# Shaping a nanobody interface against an FHA domain-containing protein

The target is an FHA (forkhead-associated) domain-containing protein, and the sequence shown may be a single domain of it.

Target sequence: MSVTFVMEFSDGQRVESSGSGVVGRNPVVHTPGTEFDDPASVELITVADDAKSVSRTHLAFGRYDDVFWVMDLGSANGTTITYPGEGTFACDPNTRHEVDPGSIVRFGNSSFVLSRR

Starting nanobody (VHH) sequence: QVQLQESGGGLVQAGGSLRLSCTTSGFSSDIDAISWFRQAPGEEREFVGEIDLFLRSTRYADSVKGRFTISRDNAKNTFYLQMNSLKTEDTAVYYCARQAPGRVPSPGVEYYDPWGQGTQVTVSS

Folding the sequences together gives this model.
């Protein structure tokens, strides 16, 4: 069973994903030491952010089975999630949090709406 | 459905070494992080260490730092906990667990699903 999630960013980007990645003003995935297997391929999503409100590597995203998650990477301005029909809640840093289709994820002055294709 | 199974436990003398395995099966999506816990009789389950494959990082409880190392099989079905310089206080049932995402606002507590069944490690003096 394969589920595709769609992130529609406030800067106009529309990204379909079935894997993992990072989002930021100039995102990178650091390779610590040599104790790991070969580096995994991950999506790097750069958002427009002239005001520097978005950290260089602000948040990660991925899947747990058919559930989309985000993880704030200790960003300067934090990450929030607004679930459909609920209020807005701040993410804990370095913690994976579920995001339902229809939710809005905000990070700095940028955001994306999650949907499921 | 993801399942985890620990193996490699046993009896070992203090100062010795042991390698535990956590074999994953039924996995149909990425495993982002695997954690090791242990529990001695009458005690609460204690965090031992974690490998995060996405962030390519490891972290360890202070009590085992420098003695224990987590790694992964290149075939990507098995995670290892290498335990060196074992002490009698390391005696416990050892569990591996897959980190699962939670909602916000959560209690801020990471949660794990599934858990393995555990493997006994006994360190004799």
């Amino acid at each position: 069973m394969s589920v595709t999630f769609v992130m529609e960013f406030s800067d106009g980007q529309r990204v379909e994903s079935s894997g993992s990645g990072v989002v930021g003003r100039n995102p990178v995935v650091h390779t610590p030491g040599t104790e790991f297997d070969d580096p995994a391929s991950v999506e790097l999503i750069t958002v427009a952010d002239d005001a520097k409100s978005v950290s260089r590597t602000h948040l990660a995203f991925g899947r747990y089975d058919d559930v989309f998650w985000v993880m704030d990477l200790g960003s300067a301005n934090g990450t929030t999630i607004t679930y459909p029909g609920e209020g807005t809640f701040a993410c804990d840093p370095n913690t994976r949090h579920e995001v339902d289709p229809g939710s809005i994820v905000r990070f700095g002055n940028s955001s994306f709406v999650l949907s499921r294709r | 459905q993801v399942q985890l199974q620990e193996s490699g436990g046993g009896l070992v003398q203090a100062g010795g070494s042991l390698r535990l395995s956590c074999t994953t099966s039924g996995f149909s999506s990425d495993i982002d992080a695997i954690s090791w816990f242990r529990q001695a009789p009458g005690e609460e389950r204690e965090f031992v260490g974690e490998i995060d494959l996405f962030l390519r990082s490891t972290r360890y409880a202070d009590s085992v730092k420098g003695r224990f190392t987590i790694s992964r099989d290149n075939a990507k079905n098995t995670f290892y906990l290498q335990m060196n310089s074992l002490k009698t206080e390391d005696t416990a049932v050892y569990y591996c667990a897959r980190q699962a995402p939670g909602r916000v606002p959560s209690p801020g507590v990471e949660y794990y699903d599934p858990w393995g069944q555990g493997t006994q490690v006994t360190v004799s003096s």

The site combines strands and loops. The target's strands present Tyr64, Trp69 and the stretch from Arg96 to Glu98, while a neighbouring loop carries His30, Phe36 and several acidic residues. Both chains are numbered sequentially, without an antibody numbering scheme.

All structures and outcomes here are computed predictions, not laboratory measurements. Each step mutates the binder and is compared with the working design, the highest-ranked variant up to that point.

## Step 1: p.Arg56Leu

With p.Arg56Leu in CDR2, predicted binding is essentially unchanged. The arginine lies against target Thr31, Pro32 and Phe36, while leucine keeps Phe36 and meets His30 and Pro39 of the same loop. One set of packing contacts appears to substitute for the other. The starting sequence remains the working design.

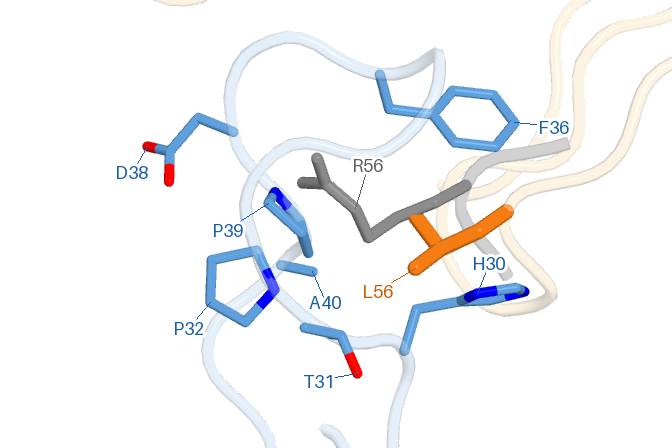
The p.Arg56Leu site, with the old side chain gray, the new one orange, and target residues including His30, Pro32, Phe36 and Pro39 blue. Throughout, dashed lines are the polar contacts of just the one model drawn; the text goes by what most predictions agree on, which may be fewer bonds.

## Step 2: p.Gln99Pro

The CDR3 mutation p.Gln99Pro improves predicted binding. Glutamine hydrogen-bonds to target Arg96, whereas proline only grazes target Tyr64. Elsewhere, binder Ser29 gains a hydrogen bond to the backbone of target Arg63, and binder Asp32 stops packing against target Trp69.

These exchanges do not clearly explain the gain. Proline restricts the backbone, so it may hold CDR3 in a useful shape. Pro99 is carried forward.

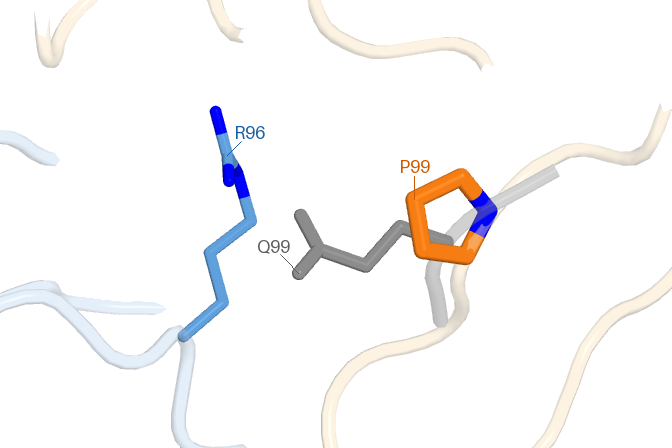
The p.Gln99Pro site beside target Arg96.

## Step 3: p.Leu55Ile

Predicted binding is reduced by p.Leu55Ile in CDR2. Both side chains touch target Met71, but isoleucine trades target Asn94 for Leu73, and binder Arg56 gains contact with target Thr31. The two isomers are similarly hydrophobic, so the cost may come from branching closer to the backbone. The working design keeps Leu55.

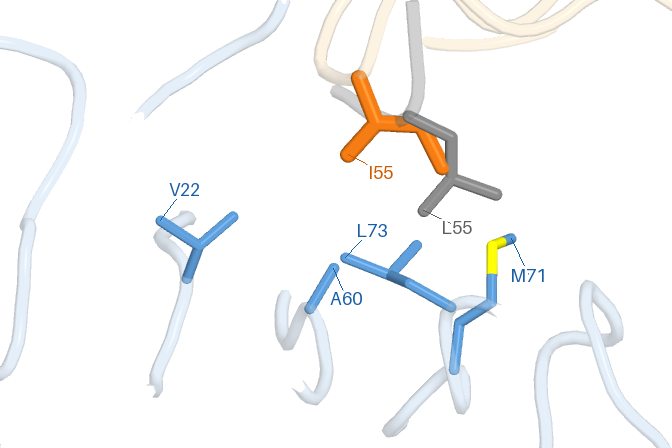
The p.Leu55Ile site with target Val22, Ala60, Met71 and Leu73, the old binder superimposed on the new pose.

## Step 4: p.Phe54Ile

The mutation p.Phe54Ile, also in CDR2, has a large positive predicted effect. Phenylalanine spans target Ser20, Val22, Ala60, Trp69 and Met71. The smaller isoleucine sits against target Ser20, Gly21 and Trp69.

Its neighbour, binder Leu55, leaves target Met71 and Asn94 for Leu73 and forms a main-chain hydrogen bond with target His30. Binder Asp32 regains its packing against target Trp69, while binder Ser29 loses its bond to target Arg63. Removing the bulky ring plausibly lets CDR2 settle into a better position. Ile54 joins the working design.

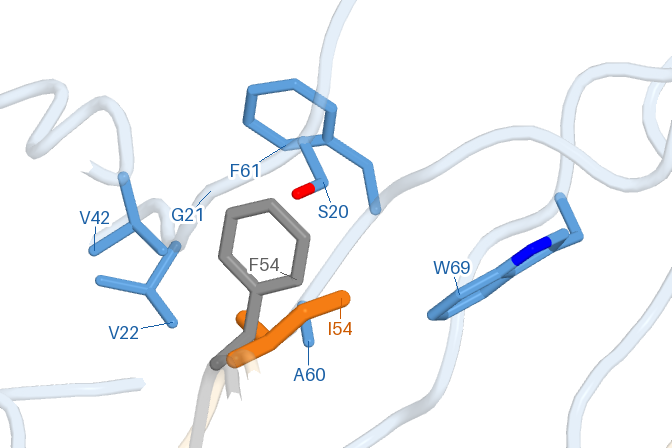
The p.Phe54Ile site with target Ser20, Gly21, Val22, Ala60 and Trp69, the old binder superimposed on the new pose.

## Step 5: p.Ser29Tyr, p.Ala100Val and p.Val104His

Combining p.Ser29Tyr in CDR1 with p.Ala100Val and p.Val104His in CDR3 greatly reduces predicted binding. Tyr29 keeps serine's hydrogen bond to the backbone of target Asp65 and adds packing there and on target Tyr64. Val100, like alanine, rests on that tyrosine.

His104 still touches target Tyr83 and Phe89, but lacks valine's contacts with Ile81 and His97 and its backbone hydrogen bond to Tyr83. Binder Gly102 also loses a bond to target His97. Three larger side chains may be hard to accommodate, though none can be blamed alone. None is kept.

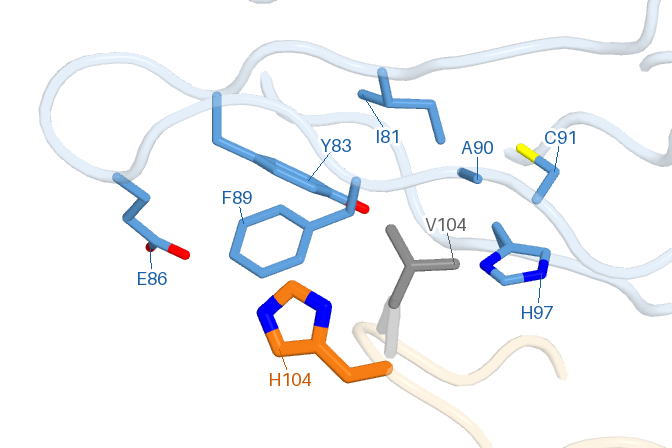
The p.Val104His site among target Ile81, Tyr83, Phe89 and His97.

## Step 6: p.Asp52Ala

For p.Asp52Ala in CDR2, the predicted effect is strongly negative. Aspartate forms a salt bridge with target Arg96, and alanine makes no lasting contact. Binder Ile51 and Leu53 also come away from target Phe36, and binder Ile54 from target Gly21.

A new salt bridge from binder Arg72 to target Asp37 does not compensate. The carboxylate probably both pairs with the target's charge and positions CDR2, and Asp52 stays.

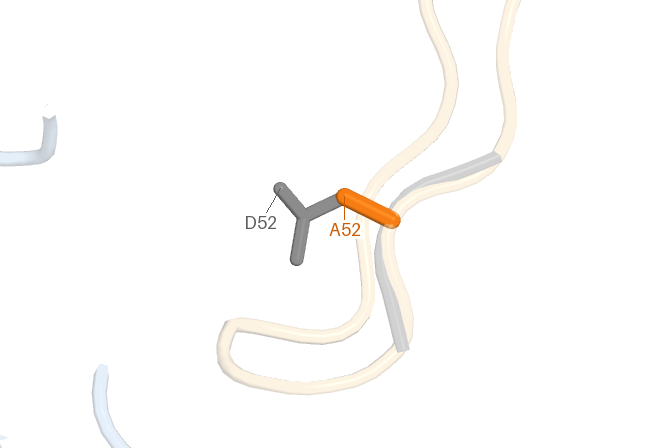
The p.Asp52Ala site, with the old binder superimposed on the new pose and no target residue near enough to draw.

## Step 7: p.Asp32Met, p.Glu50Asp and p.Pro99Leu

Together, p.Asp32Met, p.Glu50Asp and p.Pro99Leu, one in each CDR, sharply reduce predicted binding. The variant cannot be placed reliably, so its contacts are unknown. In the working design, Asp32 hydrogen-bonds to target Trp69 and pairs with target Arg96, Pro99 leans on that arginine, and Glu50 has no stable target partner. Losing the charge pair is one possible cause, but it is not isolated. The set is dropped.

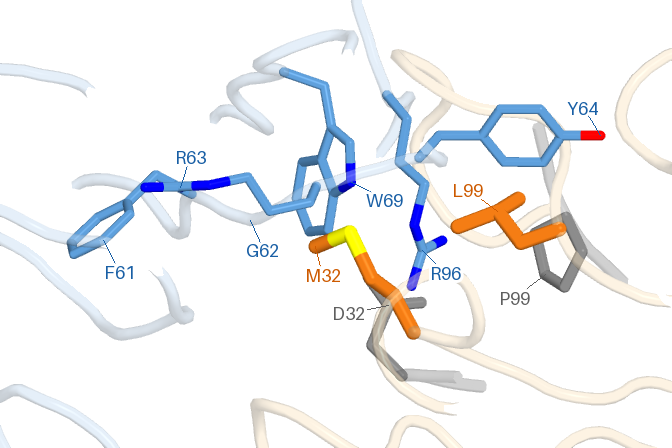
The p.Asp32Met and p.Pro99Leu sites near target Tyr64, Trp69 and Arg96, with the variant overlaid on the earlier pose.

## Step 8: p.Ile54Leu, p.Ala100Val and p.Gly102His

Predicted binding is much reduced when p.Ile54Leu in CDR2 accompanies p.Ala100Val and p.Gly102His in CDR3. Locally, little changes. Leu54 keeps isoleucine's partners and adds target Val42, Val100 stays on target Tyr64, and His102 preserves the main-chain bonds to target Arg96 and Glu98.

The losses lie elsewhere, including the main-chain bonds from binder Leu55 to target His30 and from binder Arg72 to target Glu35. This suggests a shifted pose, without showing which mutation causes it. The working design stands.

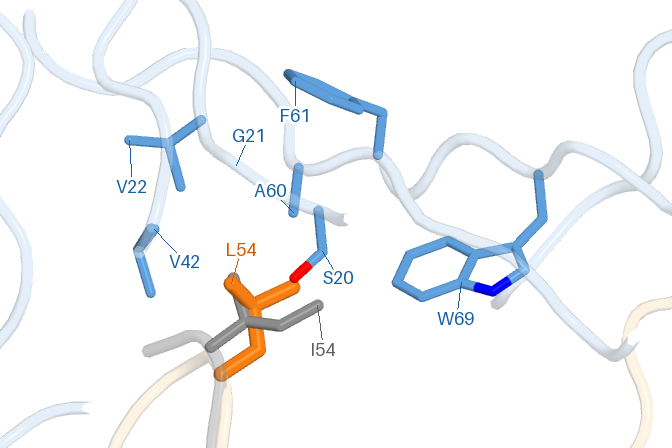
The p.Ile54Leu site with target Ser20, Gly21, Val42 and Trp69.

## Step 9: p.Glu50Arg

The CDR2 charge reversal p.Glu50Arg has a large negative predicted effect. Neither side chain holds a steady contact with the target, yet binder Ile54, Arg56 and Ser71 lose contacts with target Gly21, Ala40 and Glu35, respectively. The effect seems indirect: arginine may disturb the binder's own loop or place unfavourable charge near target Arg96. Glu50 is retained.

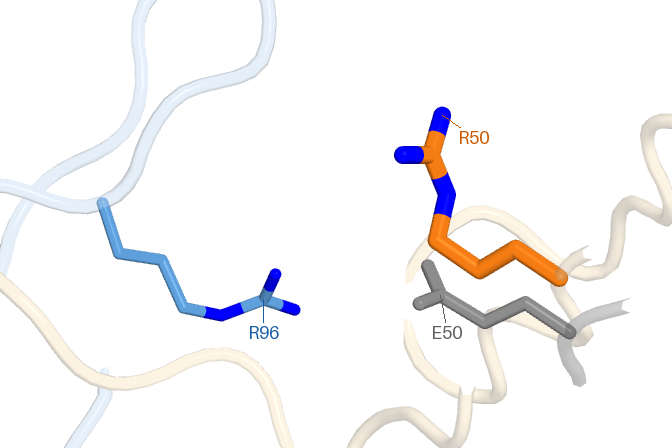
The p.Glu50Arg site and target Arg96.

## Step 10: p.Leu55Ser, p.Arg103His and p.Val104Met

With p.Leu55Ser in CDR2 and p.Arg103His and p.Val104Met in CDR3, predicted binding is greatly reduced. No trustworthy pose emerges, so only the old contacts can be read. Binder Leu55 packs against target Leu73, binder Arg103 forms salt bridges with target Glu86, Glu98 and Asp100, and binder Val104 lies on the patch around target Phe89.

Serine offers little hydrophobic surface, and a short, mostly neutral histidine is unlikely to replace arginine among acids. The individual costs remain unresolved, and all three mutations are discarded.

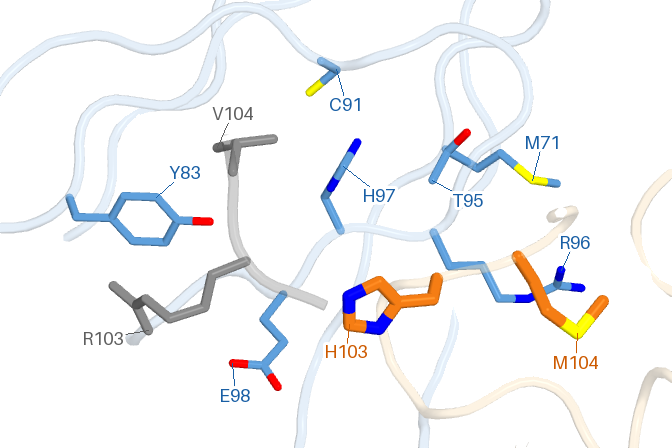
The p.Val104Met and p.Arg103His sites near target Tyr83, His97 and Glu98, with the variant overlaid on the earlier pose.

## Step 11: p.Arg56Glu

The mutation p.Arg56Glu in CDR2 reduces predicted binding. Arginine now lies along target Val29, His30, Pro32 and Phe36 and hydrogen-bonds to the backbone of Ala40. Glutamate instead bonds to target Thr31 and touches Phe36 and Pro39.

Binder framework residues Arg72 and Asn74 lose backbone bonds to target Glu35 and Asp37, though Asn74 gains a bond to target Asp38. Since neutral leucine is tolerated in the starting design, the likely problem is negative charge beside an acidic loop. Arg56 stays.

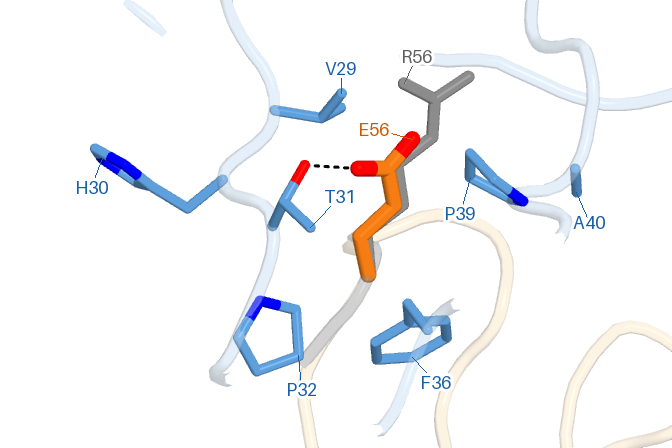
The p.Arg56Glu site beside target His30, Thr31, Pro32, Phe36, Pro39 and Ala40.

## Step 12: p.Val104Ser

In CDR3, p.Val104Ser leaves predicted binding about the same. Valine contacts target Ile81, Tyr83, Phe89 and His97, while serine merely brushes the last three. Binder Gly102 also loses its bond to target His97. Valine's packing looks substantial but apparently brings little net benefit. With no gain from serine, the working design keeps Val104.

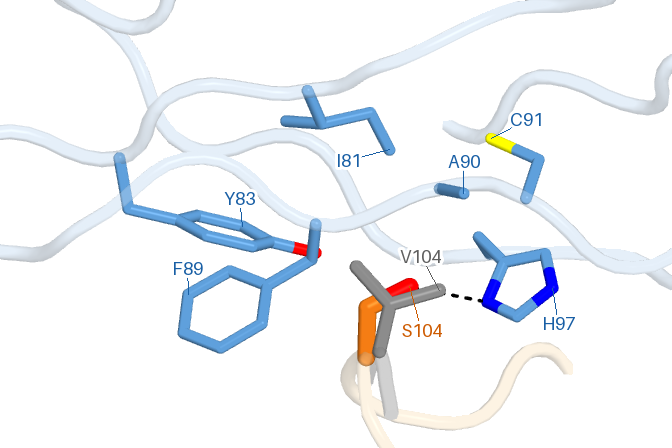
The p.Val104Ser site with target Ile81, Tyr83, Phe89 and His97.

## Step 13: p.Ser106Asn

The predicted effect of p.Ser106Asn in CDR3 is neutral. Serine only skims target Asp92 and His97, and asparagine finds no regular partner. Binder Val104 loses contact with target Ile81 at no evident cost. Position 106 seems peripheral, and the mutation is not carried forward.

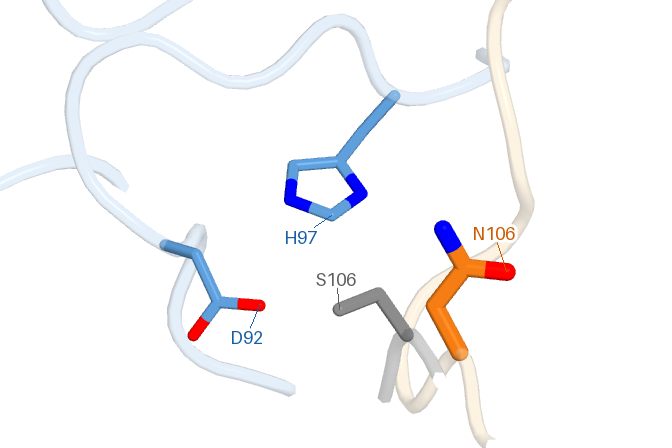
The p.Ser106Asn site near target Asp92 and His97.

## Step 14: p.Ala33Tyr, p.Glu50Gln and p.Ile51Val

Introducing p.Ala33Tyr in CDR1 with p.Glu50Gln and p.Ile51Val in CDR2 strongly reduces predicted binding. The resulting pose is too uncertain to interpret. Beforehand, binder Ala33 just reaches target Arg96, binder Ile51 rests on target Phe36, and binder Glu50 makes no persistent contact. Crowding by tyrosine, loss of charge or reduced packing could each contribute. The working design is unaltered.

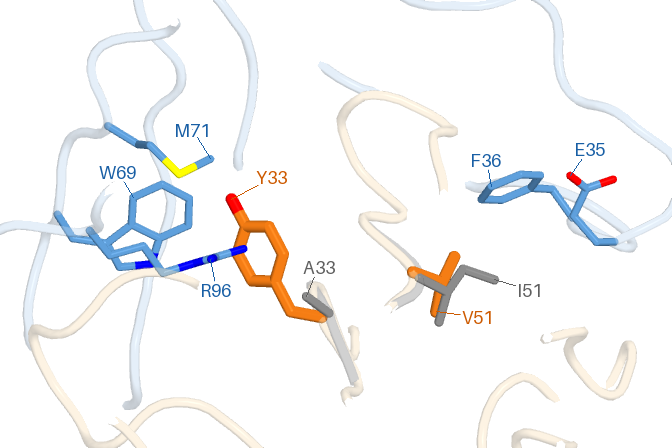
The p.Ala33Tyr and p.Ile51Val sites near target Phe36, Trp69 and Arg96, with the variant overlaid on the earlier pose.

## Step 15: p.Ser28Thr, p.Ser57Thr and p.Val104Thr

Predicted binding is improved by p.Ser28Thr, p.Ser57Thr and p.Val104Thr, one in each CDR. Position 28 has no steady target contact before or after. Thr57 packs against target His30, which serine hardly reaches, and Thr104 gives up valine's contacts.

Binder Pro105 now meets target Thr95 and His97, while binder Pro101 and Gly102 lose contact with that histidine. Binder Asn74 exchanges a bond to target Asp37 for one to the backbone of Asp38. The new packing may explain the gain, but no single mutation can be credited. All three are kept.

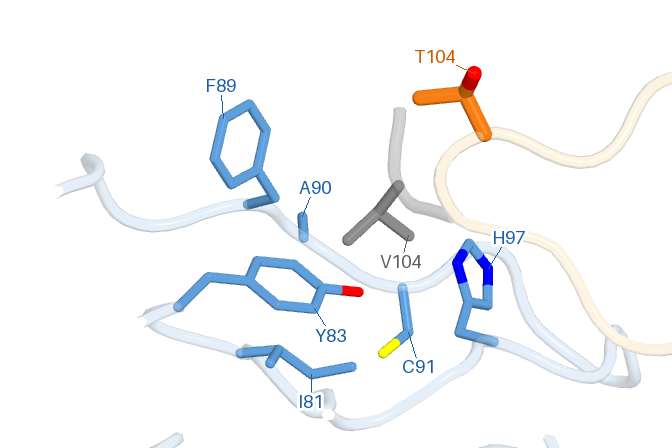
The p.Val104Thr site with target Ile81, Tyr83, Phe89 and His97.

## The resulting design and what the target asks of a binder

The best design overall carries p.Ser28Thr, p.Phe54Ile, p.Ser57Thr, p.Gln99Pro and p.Val104Thr. Its predicted binding is greatly improved over the start, and its interface is modelled with confidence.

Final sequence: QVQLQESGGGLVQAGGSLRLSCTTSGFTSDIDAISWFRQAPGEEREFVGEIDLILRTTRYADSVKGRFTISRDNAKNTFYLQMNSLKTEDTAVYYCARPAPGRTPSPGVEYYDPWGQGTQVTVSS

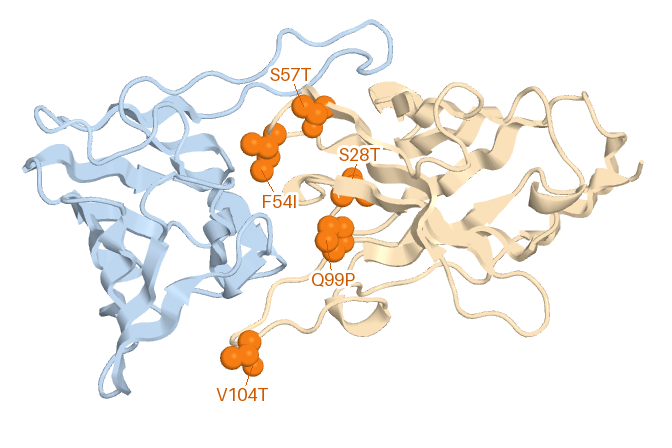
The whole final complex, with the target pale blue, the binder pale orange and side chains that differ from the start as orange spheres.

The predictions favor complementary charge. Binder Asp32 and Asp52 pair with target Arg96, and binder Arg103 pairs with target Glu86 and Asp100, although only Asp52 is tested alone. Glu50 is worth keeping too: every variant that alters it fares much worse, with arginine the one isolated case.

They also favor a particular fit. In CDR2, this means isoleucine over phenylalanine at 54, beside target Trp69, and leucine over isoleucine at 55, with Ile51 and Leu53 covering target Phe36. In CDR3, proline is preferred to glutamine at 99, Pro101 rests on target Tyr64 and Trp69, and Gly102 pairs its backbone with target Arg96 and Glu98.

Binder position 104 accepts a small polar side chain, and 106 accepts serine or asparagine. The predictions argue against removing the acid at 52, placing positive charge at 50 or placing negative charge at 56. Added bulk at binder positions 33, 100 and 102 also deserves caution, though that evidence comes only from combined mutations.